How does an antibody grip a small patch where opposite charges, an aromatic ring and exposed backbone sit side by side? Each polar group it covers gives up water and needs a partner in return. Here the patch is a helix and neighbouring loops on an Lrp/AsnC ligand binding domain-containing protein from Salibaculum.

Target: MKTCVFVQIRCRPGTTYRVADAIALKEIHSELYSTSGEWDLLMKLYVPEAADVGRYINENLLDIDGIERSLTTLTFKAF

Starting antibody Fv: VH: QVQLQQWGAGLLKPSETLSLTCGVYGEPLRGSIWSWVRQPPGKRLEWIGEILRTGTTLYHPSLKSRVTISLDMSKNQFSLNLTSVTAADTAVYFCARLHNGPFDGLDPWGQGTLVTVSS VL: DIQMTQSPSFVSASVGDRVTITCRASQGISSYLAWYQQKPGKAPKLVIYAASKLQSGVPSRFSGSGSGTEFTLTISSLQPEDFATYYCQHTGEYSSFGQGTKLEIK

Co-folded model of the target and the binder:
């Protein structure tokens, strides 16, 4: 079973398109959008059932320069 | 080692379209971000734009209406088109790769192509 | 957009001298700065990236420092091959270059 997770990403100024490109190379997301407001990117992905969600996200984003912070939102039930 | 070699016409008349091609040797095109930079005679370097792996293009605002950067994956090449040239577009044009990550600067560079627009 | 200003515009120096070149950004750019060396008729060569990291194959007499808005390139002991024009670059999106610093032999 895979867990659906949303990650909001705040990028350092002048980095959003290049951060999105680096995420695309990871090939982990199902959807990736630029967004208005406090956050710059919204990523939807499915985390493998055997993985620690926090560790999985951090390990995939750790080497991407330009990410200032992120917020991971777990989901429990789809309607 | 990655090497860039560029070619295209170097002498244009006003209103013509500048068209340059950069061949990439030693790595696949899809793995990097590719940029064009120009240098008018005796002036500073000017970033023209770049094309991301996703196909998204970013262009200098003063050139955006006239510039197109494209990829040709089958030939492992990328190109620059600049329409409606004037004498102000006379410069040496360079292709370059964004090195290793989004912020590592440009390395390597192509050999440069002098483009002269007659007045 | 972010303006990059170099100083000095011109340096006259001798082999063995220590030279420092400064680059200022009009707003904070973190460490997203590169330094290039360019000789006449040649493409620029990357010297320093990420403000302070030495590019592979570049002699250790070159060093970079700074973050935010002020950055320096230092050559600790000039060699004959170091006489060139040096450019800084803000390496973020919508990138821009400084006006250059020409380093000439005295």
């Amino acid at each position: 079973m895979k867990t659906c997770v949303f990650v909001q990403i705040r990028c350092r100024p002048g980095t959003t398109y290049r951060v999105a490109d680096a995420i695309a190379l990871k090939e982990i997301h199902s959807e990736l959008y630029s967004t208005s407001g406090e956050w710059d990117l919204l990523m939807k992905l499915y985390v493998p059932e055997a993985a620690d969600v926090g560790r999985y996200i951090n390990e995939n984003l750790l080497d991407i320069d330009g990410i200032e912070r992120s917020l991971t939102t777990l989901t429990f039930k789809a309607f | 080692q990655v090497q860039l070699q560029q070619w295209g016409a170097g002498l244009l008349k006003p209103s013509e379209t500048l068209s340059l091609t950069c061949g990439v040797y030693g790595e696949p095109l899809r793995g990097s971000i590719w940029s064009w930079v120009r240098q008018p005679p005796g002036k500073r370097l000017e970033w023209i734009g770049e094309i991301l792996r996703t196909g998204t293009t970013l262009y200098h605002p003063s050139l955006k209406s006239r510039v197109t950067i494209s990829l040709d994956m089958s030939k492992n090449q990328f190109s620059l088109n600049l329409t409606s040239v004037t004498a102000a577009d006379t410069a040496v044009y360079f292709c370059a790769r964004l090195h290793n990550g989004p912020f590592d600067g440009l390395d390597p560079w192509g050999q440069g192509t002098l483009v002269t627009v007659s007045s | 957009d972010i303006q990059m200003t170099q100083s000095p515009s011109f340096v006259s120096a001798s082999v063995g001298d220590r030279v420092t070149i400064t680059c200022r950004a009009s707003q904070g750019i973190s460490s997203y700065l590169a330094w290039y060396q360019q000789k006449p008729g040649k493409a620029p060569k990357l010297v320093i990236y990420a403000a302070s990291k030495l590019q592979s194959g570049v002699p250790s007499r070159f060093s970079g420092s700074g973050s935010g808005t002020e950055f320096t390139l230092t050559i600790s002991s000039l060699q004959p091959e170091d006489f060139a024009t040096y450019y800084c670059q803000h390496t973020g999106e919508y990138s821009s270059f400084g006006q250059g610093t020409k380093l000439e032999i005295k």

Antibody residues are marked HC (heavy chain) or LC (light chain) and numbered sequentially along each chain; unmarked residues are the target's. All structures and binding effects here are computed, and none is measured.

## Candidate 1

Problem: What happens on changing LC Glu93 to Thr, in CDR-L3?

Solution: Predicted binding is greatly reduced. The glutamate lies along Gly14 and Thr15 and hydrogen-bonds to the backbone of Thr16, Tyr17 and Arg18. Its carboxylate probably caps the helix's first turn, a job for which threonine is short and uncharged. The variant cannot be placed reliably.

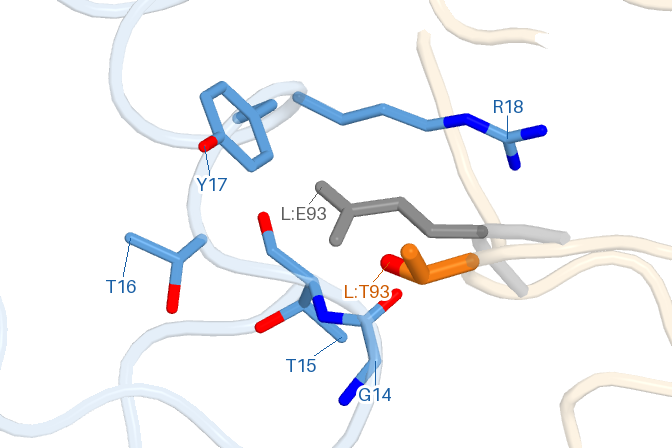
LC Glu93 to Thr, overlaid on the earlier pose beside Gly14 to Arg18, with the old side chain gray, the new orange and the target blue. Each close-up shows one of several predicted models, with close polar atoms joined by dashes; the text goes by what most predictions agree on, which may be fewer bonds.

## Candidate 2

Problem: How does CDR-H3 take HC Gly101 to Asn with HC Pro102 to Ser?

Solution: Predicted affinity rises sharply, making this the running best. Serine keeps proline's backbone hydrogen bond to Arg18 and gains one to Asp65. HC 101 has no lasting contact either way. The new bond or altered loop flexibility may help, but neither edit is tested alone.

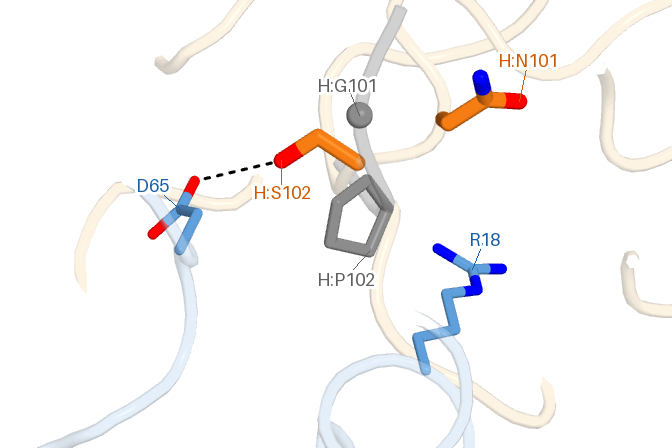
HC Gly101 to Asn and HC Pro102 to Ser, with Arg18 and Asp65.

## Candidate 3

Problem: What follows from HC Arg53 to Tyr, in CDR-H2?

Solution: It comes out far behind in the prediction. Arginine gives Asp21 a salt bridge and a backbone hydrogen bond. Tyrosine loses both, staying against Leu25 and bonding to Glu27. HC Thr54 also releases Asp21, and HC Leu52 leaves Tyr17, suggesting that the arginine holds this loop in place.

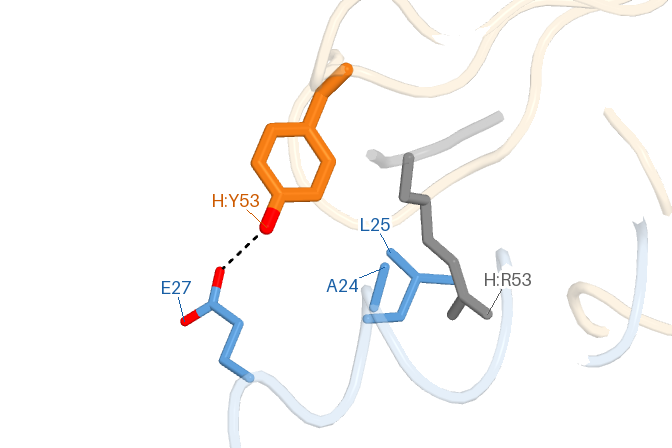
HC Arg53 to Tyr near Ala24, Leu25 and Glu27, with the old binder overlaid on the new pose.

## Candidate 4

Problem: What do HC Ile33 to Lys, in CDR-H1, and HC Glu50 to Tyr, in CDR-H2, do together?

Solution: They are predicted to weaken binding severely. The isoleucine only grazes Asp21, but the glutamate forms a salt bridge with Arg18. Removing that acid while adding a positive charge nearby plausibly disfavors Arg18, though no dependable pose emerges to show it.

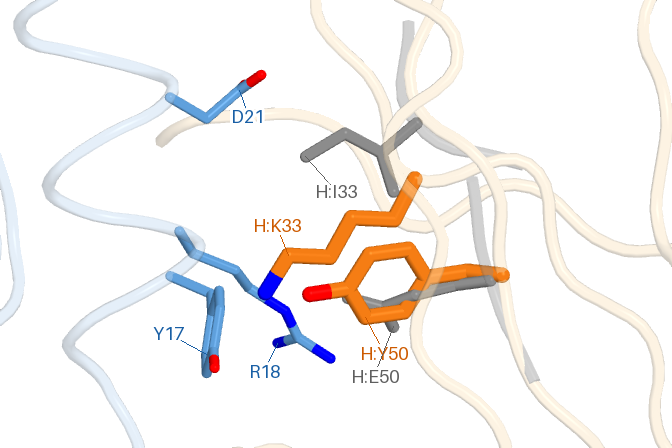
HC Ile33 to Lys and HC Glu50 to Tyr, overlaid on the earlier pose near Tyr17, Arg18 and Asp21.

## Candidate 5

Problem: How does HC Leu98 to Tyr, in CDR-H3, fare with LC Tyr32 to Arg, in CDR-L1?

Solution: Predicted affinity falls steeply. HC Tyr98 rests against Arg18 as leucine does and adds a hydrogen bond, but HC Ser102 loses Arg18 and Asp65. LC Arg32 abandons the tyrosine's contacts with Arg12 and Asp65 and bonds to the Pro13 backbone. Crowding at Arg18 or repulsion from Arg12 could be responsible.

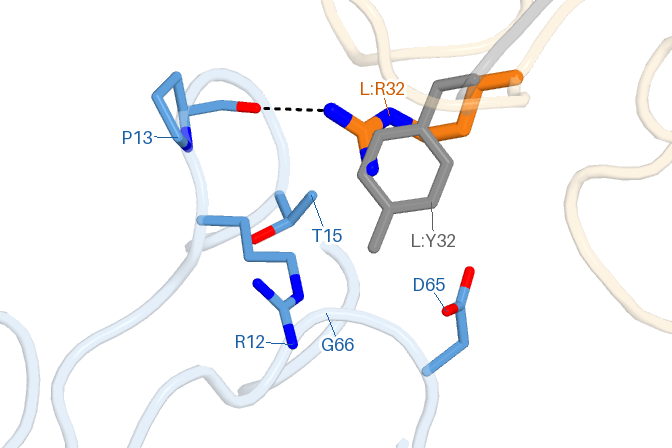
LC Tyr32 to Arg, with Arg12, Pro13, Thr15 and Asp65.

## Candidate 6

Problem: What comes of LC Gly92 to Leu, in CDR-L3?

Solution: Predicted binding is improved, and this becomes the running best. Where glycine merely brushes Gly14 and Arg18, leucine settles against Gly14, probably covering backbone that no side chain shields. HC Ser102 loses its bond to Asp65, so that bond appears dispensable.

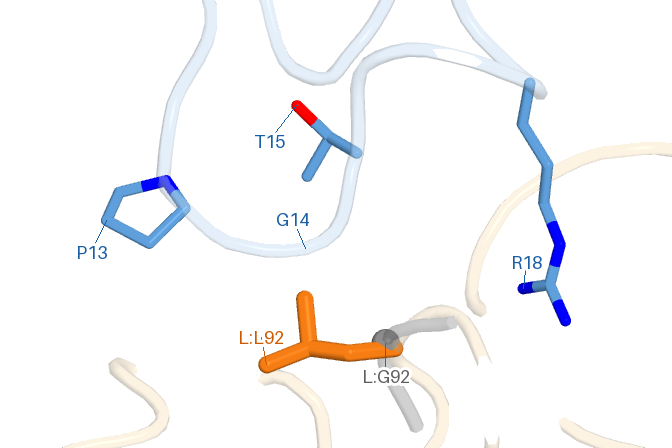
LC Gly92 to Leu, with Pro13, Gly14, Thr15 and Arg18.

## Candidate 7

Problem: What if LC Thr91 to Asp accompanies LC Glu93 to Thr in CDR-L3?

Solution: The pair comes out behind in the prediction. Aspartate keeps the backbone bond to Arg18 and adds a salt bridge. LC Thr93, however, holds only Gly14, leaving the helix uncapped. Together with candidate 1, this suggests that another charge pair cannot replace the cap.

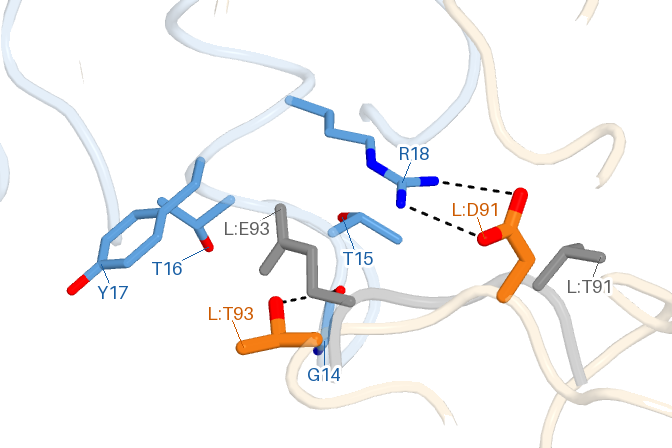
LC Thr91 to Asp and LC Glu93 to Thr, beside Gly14 to Arg18.

## Candidate 8

Problem: Does HC Gly31 to Ser, in CDR-H1, make a difference?

Solution: Predicted binding is essentially unchanged. Neither residue stays in touch with the target, so the added hydroxyl has no partner there. The running best keeps glycine.

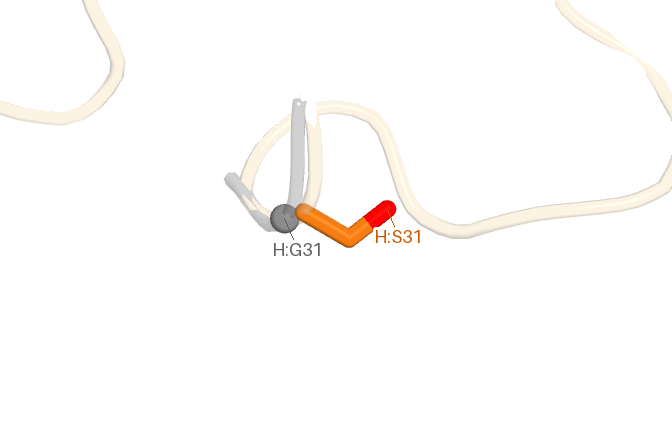
HC Gly31 to Ser, with no target residue close enough to draw.

## Candidate 9

Problem: What is the effect of HC Thr56 to Ile, in CDR-H2, with HC His99 to Lys, in CDR-H3?

Solution: Predicted affinity holds about level, and neither edit is kept. Threonine lies against Tyr17, which the greasier isoleucine only skims. HC 99 engages the target as neither histidine nor lysine.

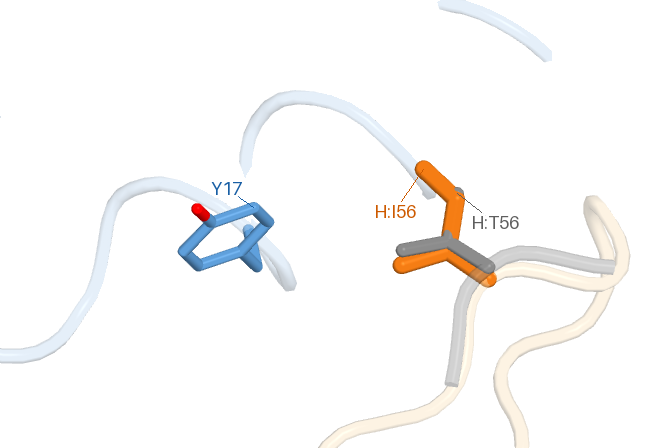
HC Thr56 to Ile, beside Tyr17.

## Candidate 10

Problem: What does LC Ser31 to Asn do in CDR-L1?

Solution: The prediction shows a near tie. Both small polar residues lack a lasting target contact, and serine stays.

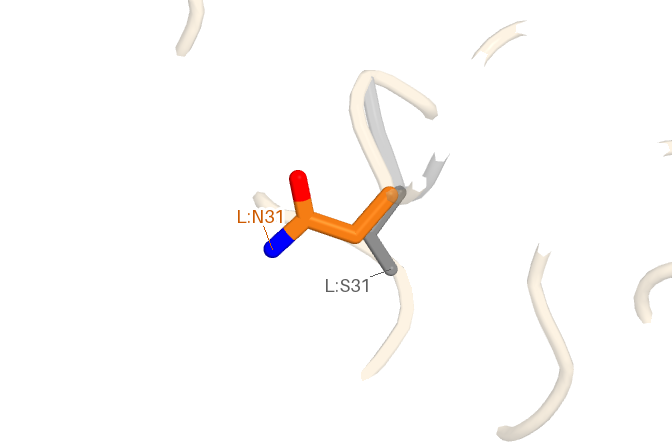
LC Ser31 to Asn, with no target residue near enough to show.

## Candidate 11

Problem: How does CDR-H2 respond to HC Leu52 to Phe?

Solution: The edit is predicted to weaken binding. Phenylalanine keeps leucine's contacts with Tyr17 and Asp21 and also reaches Arg18, but HC Arg53 and HC Thr54 lose their backbone bonds to Asp21. The ring seems to push the loop off the helix.

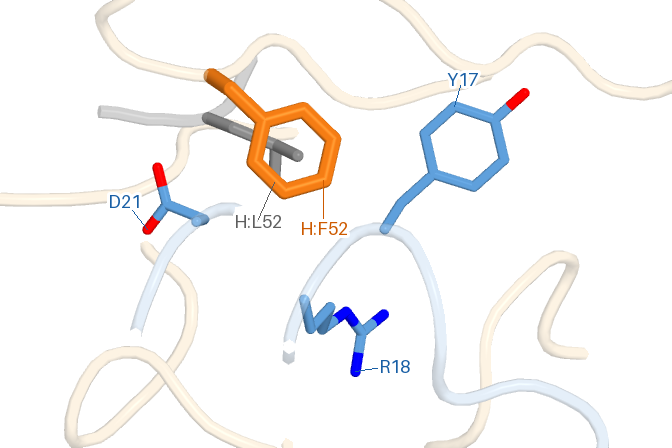
HC Leu52 to Phe, with Tyr17, Arg18 and Asp21.

## Candidate 12

Problem: Where do HC Leu58 to Ile, in CDR-H2, and LC Tyr32 to Ala, in CDR-L1, lead?

Solution: Predicted binding is reduced. Isoleucine preserves the contact with Tyr17, whereas alanine gives up tyrosine's packing against Arg12 and Asp65 and its hydrogen bond to Asp65. The missing tyrosine is the likelier cause, though it is not isolated.

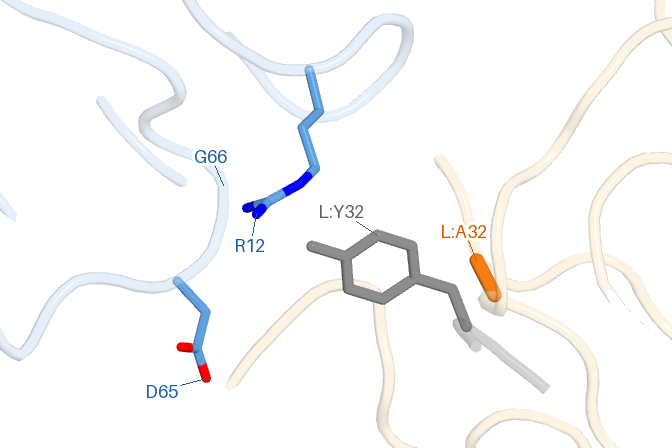
LC Tyr32 to Ala, with Arg12, Asp65 and Gly66.

## Candidate 13

Problem: What results from HC Asn101 to Arg, in CDR-H3?

Solution: Predicted affinity falls. Asparagine has no regular target partner, and arginine just grazes Asp65 without forming a salt bridge. The contacts do not explain the drop.

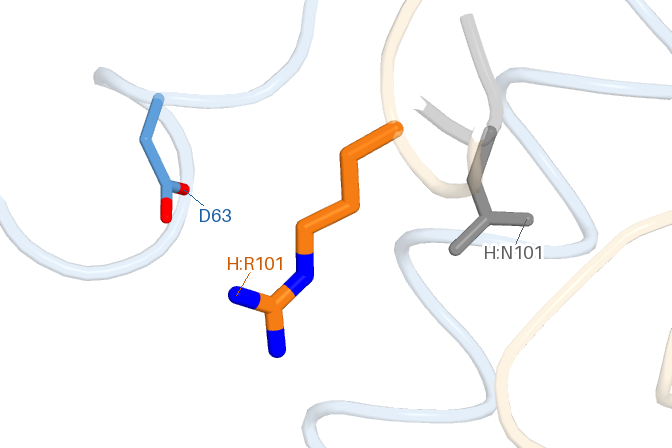
HC Asn101 to Arg near Asp63, with the old binder overlaid on the new pose.

## Candidate 14

Problem: How do HC Asn100 to Glu and HC Phe103 to Thr play out in CDR-H3?

Solution: Predicted binding barely moves, so neither is adopted. Phenylalanine lies against Thr15, Arg18 and Asp65, while threonine only brushes Asp65, and HC 100 remains unengaged. HC Ser102 loses its bond to Arg18, but HC Ile33 and HC Leu52 close in on that residue, perhaps compensating.

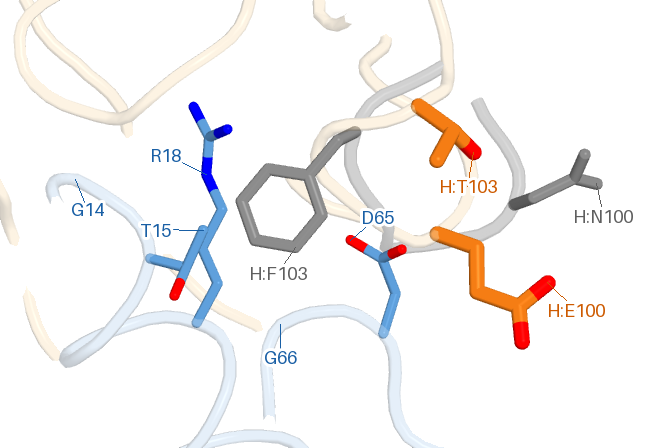
HC Asn100 to Glu and HC Phe103 to Thr, with Thr15, Arg18 and Asp65.

## Candidate 15

Problem: What happens when HC Thr56 to Ile is paired with LC Ser31 to Asn?

Solution: The pair finishes about even with the running best in the prediction and is not kept. Isoleucine here meets Tyr17 as threonine does, and LC 31 again stays clear of the target.

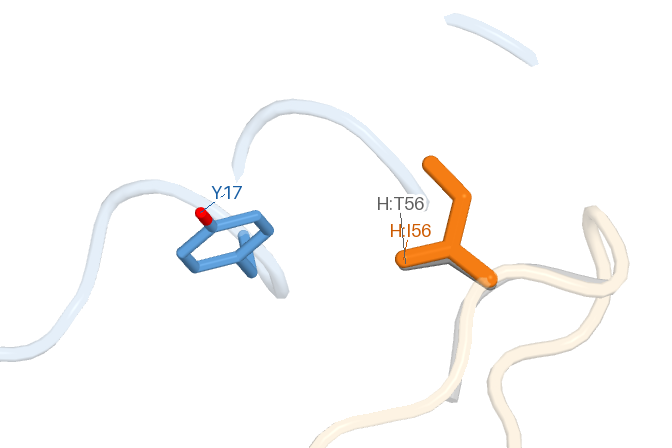
HC Thr56 to Ile, next to Tyr17.

## The resulting design

Candidate 6 is the overall best, carrying HC Gly101 to Asn, HC Pro102 to Ser and LC Gly92 to Leu. It comes out far ahead of the start in the prediction, with moderate confidence in its modelled interface.

Final sequence: VH: QVQLQQWGAGLLKPSETLSLTCGVYGEPLRGSIWSWVRQPPGKRLEWIGEILRTGTTLYHPSLKSRVTISLDMSKNQFSLNLTSVTAADTAVYFCARLHNNSFDGLDPWGQGTLVTVSS VL: DIQMTQSPSFVSASVGDRVTITCRASQGISSYLAWYQQKPGKAPKLVIYAASKLQSGVPSRFSGSGSGTEFTLTISSLQPEDFATYYCQHTLEYSSFGQGTKLEIK

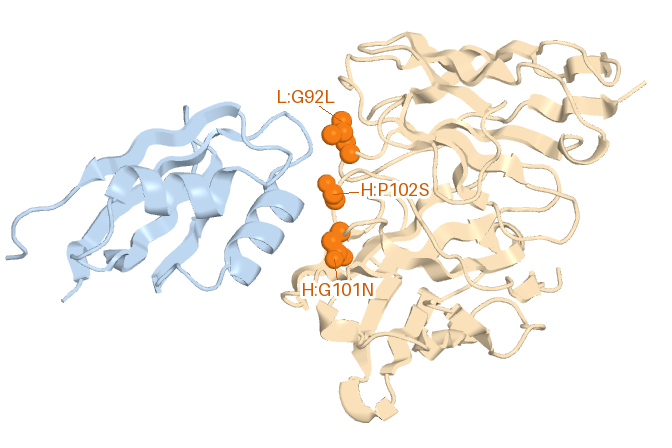
The final complex, with the target pale blue, the binder pale orange and the side chains changed from the start as orange spheres.

## What this target wants

The predictions favor polar partners along the helix: glutamate at LC 93 to cap its start, an acid at HC 50 for Arg18, and arginine at HC 53 for Asp21, supported by backbone bonds from HC 53 and HC 54. Around these they favor fitted packing, with leucine at LC 92 over Gly14, leucine at HC 52 and HC 98 against the helix, and tyrosine at LC 32 across Arg12 and Asp65. CDR-H3 does best with HC Asn101 and HC Ser102 together. The evidence for HC 50, HC 98 and LC 32 comes only from paired edits.

The predictions argue against shortening LC Glu93, putting aromatic rings at HC 52 or HC 53, and placing arginine at HC 101. The substitutions tried at HC 31, HC 56 and LC 31 change little, and an added contact is a poor bargain when it displaces existing bonds to the helix.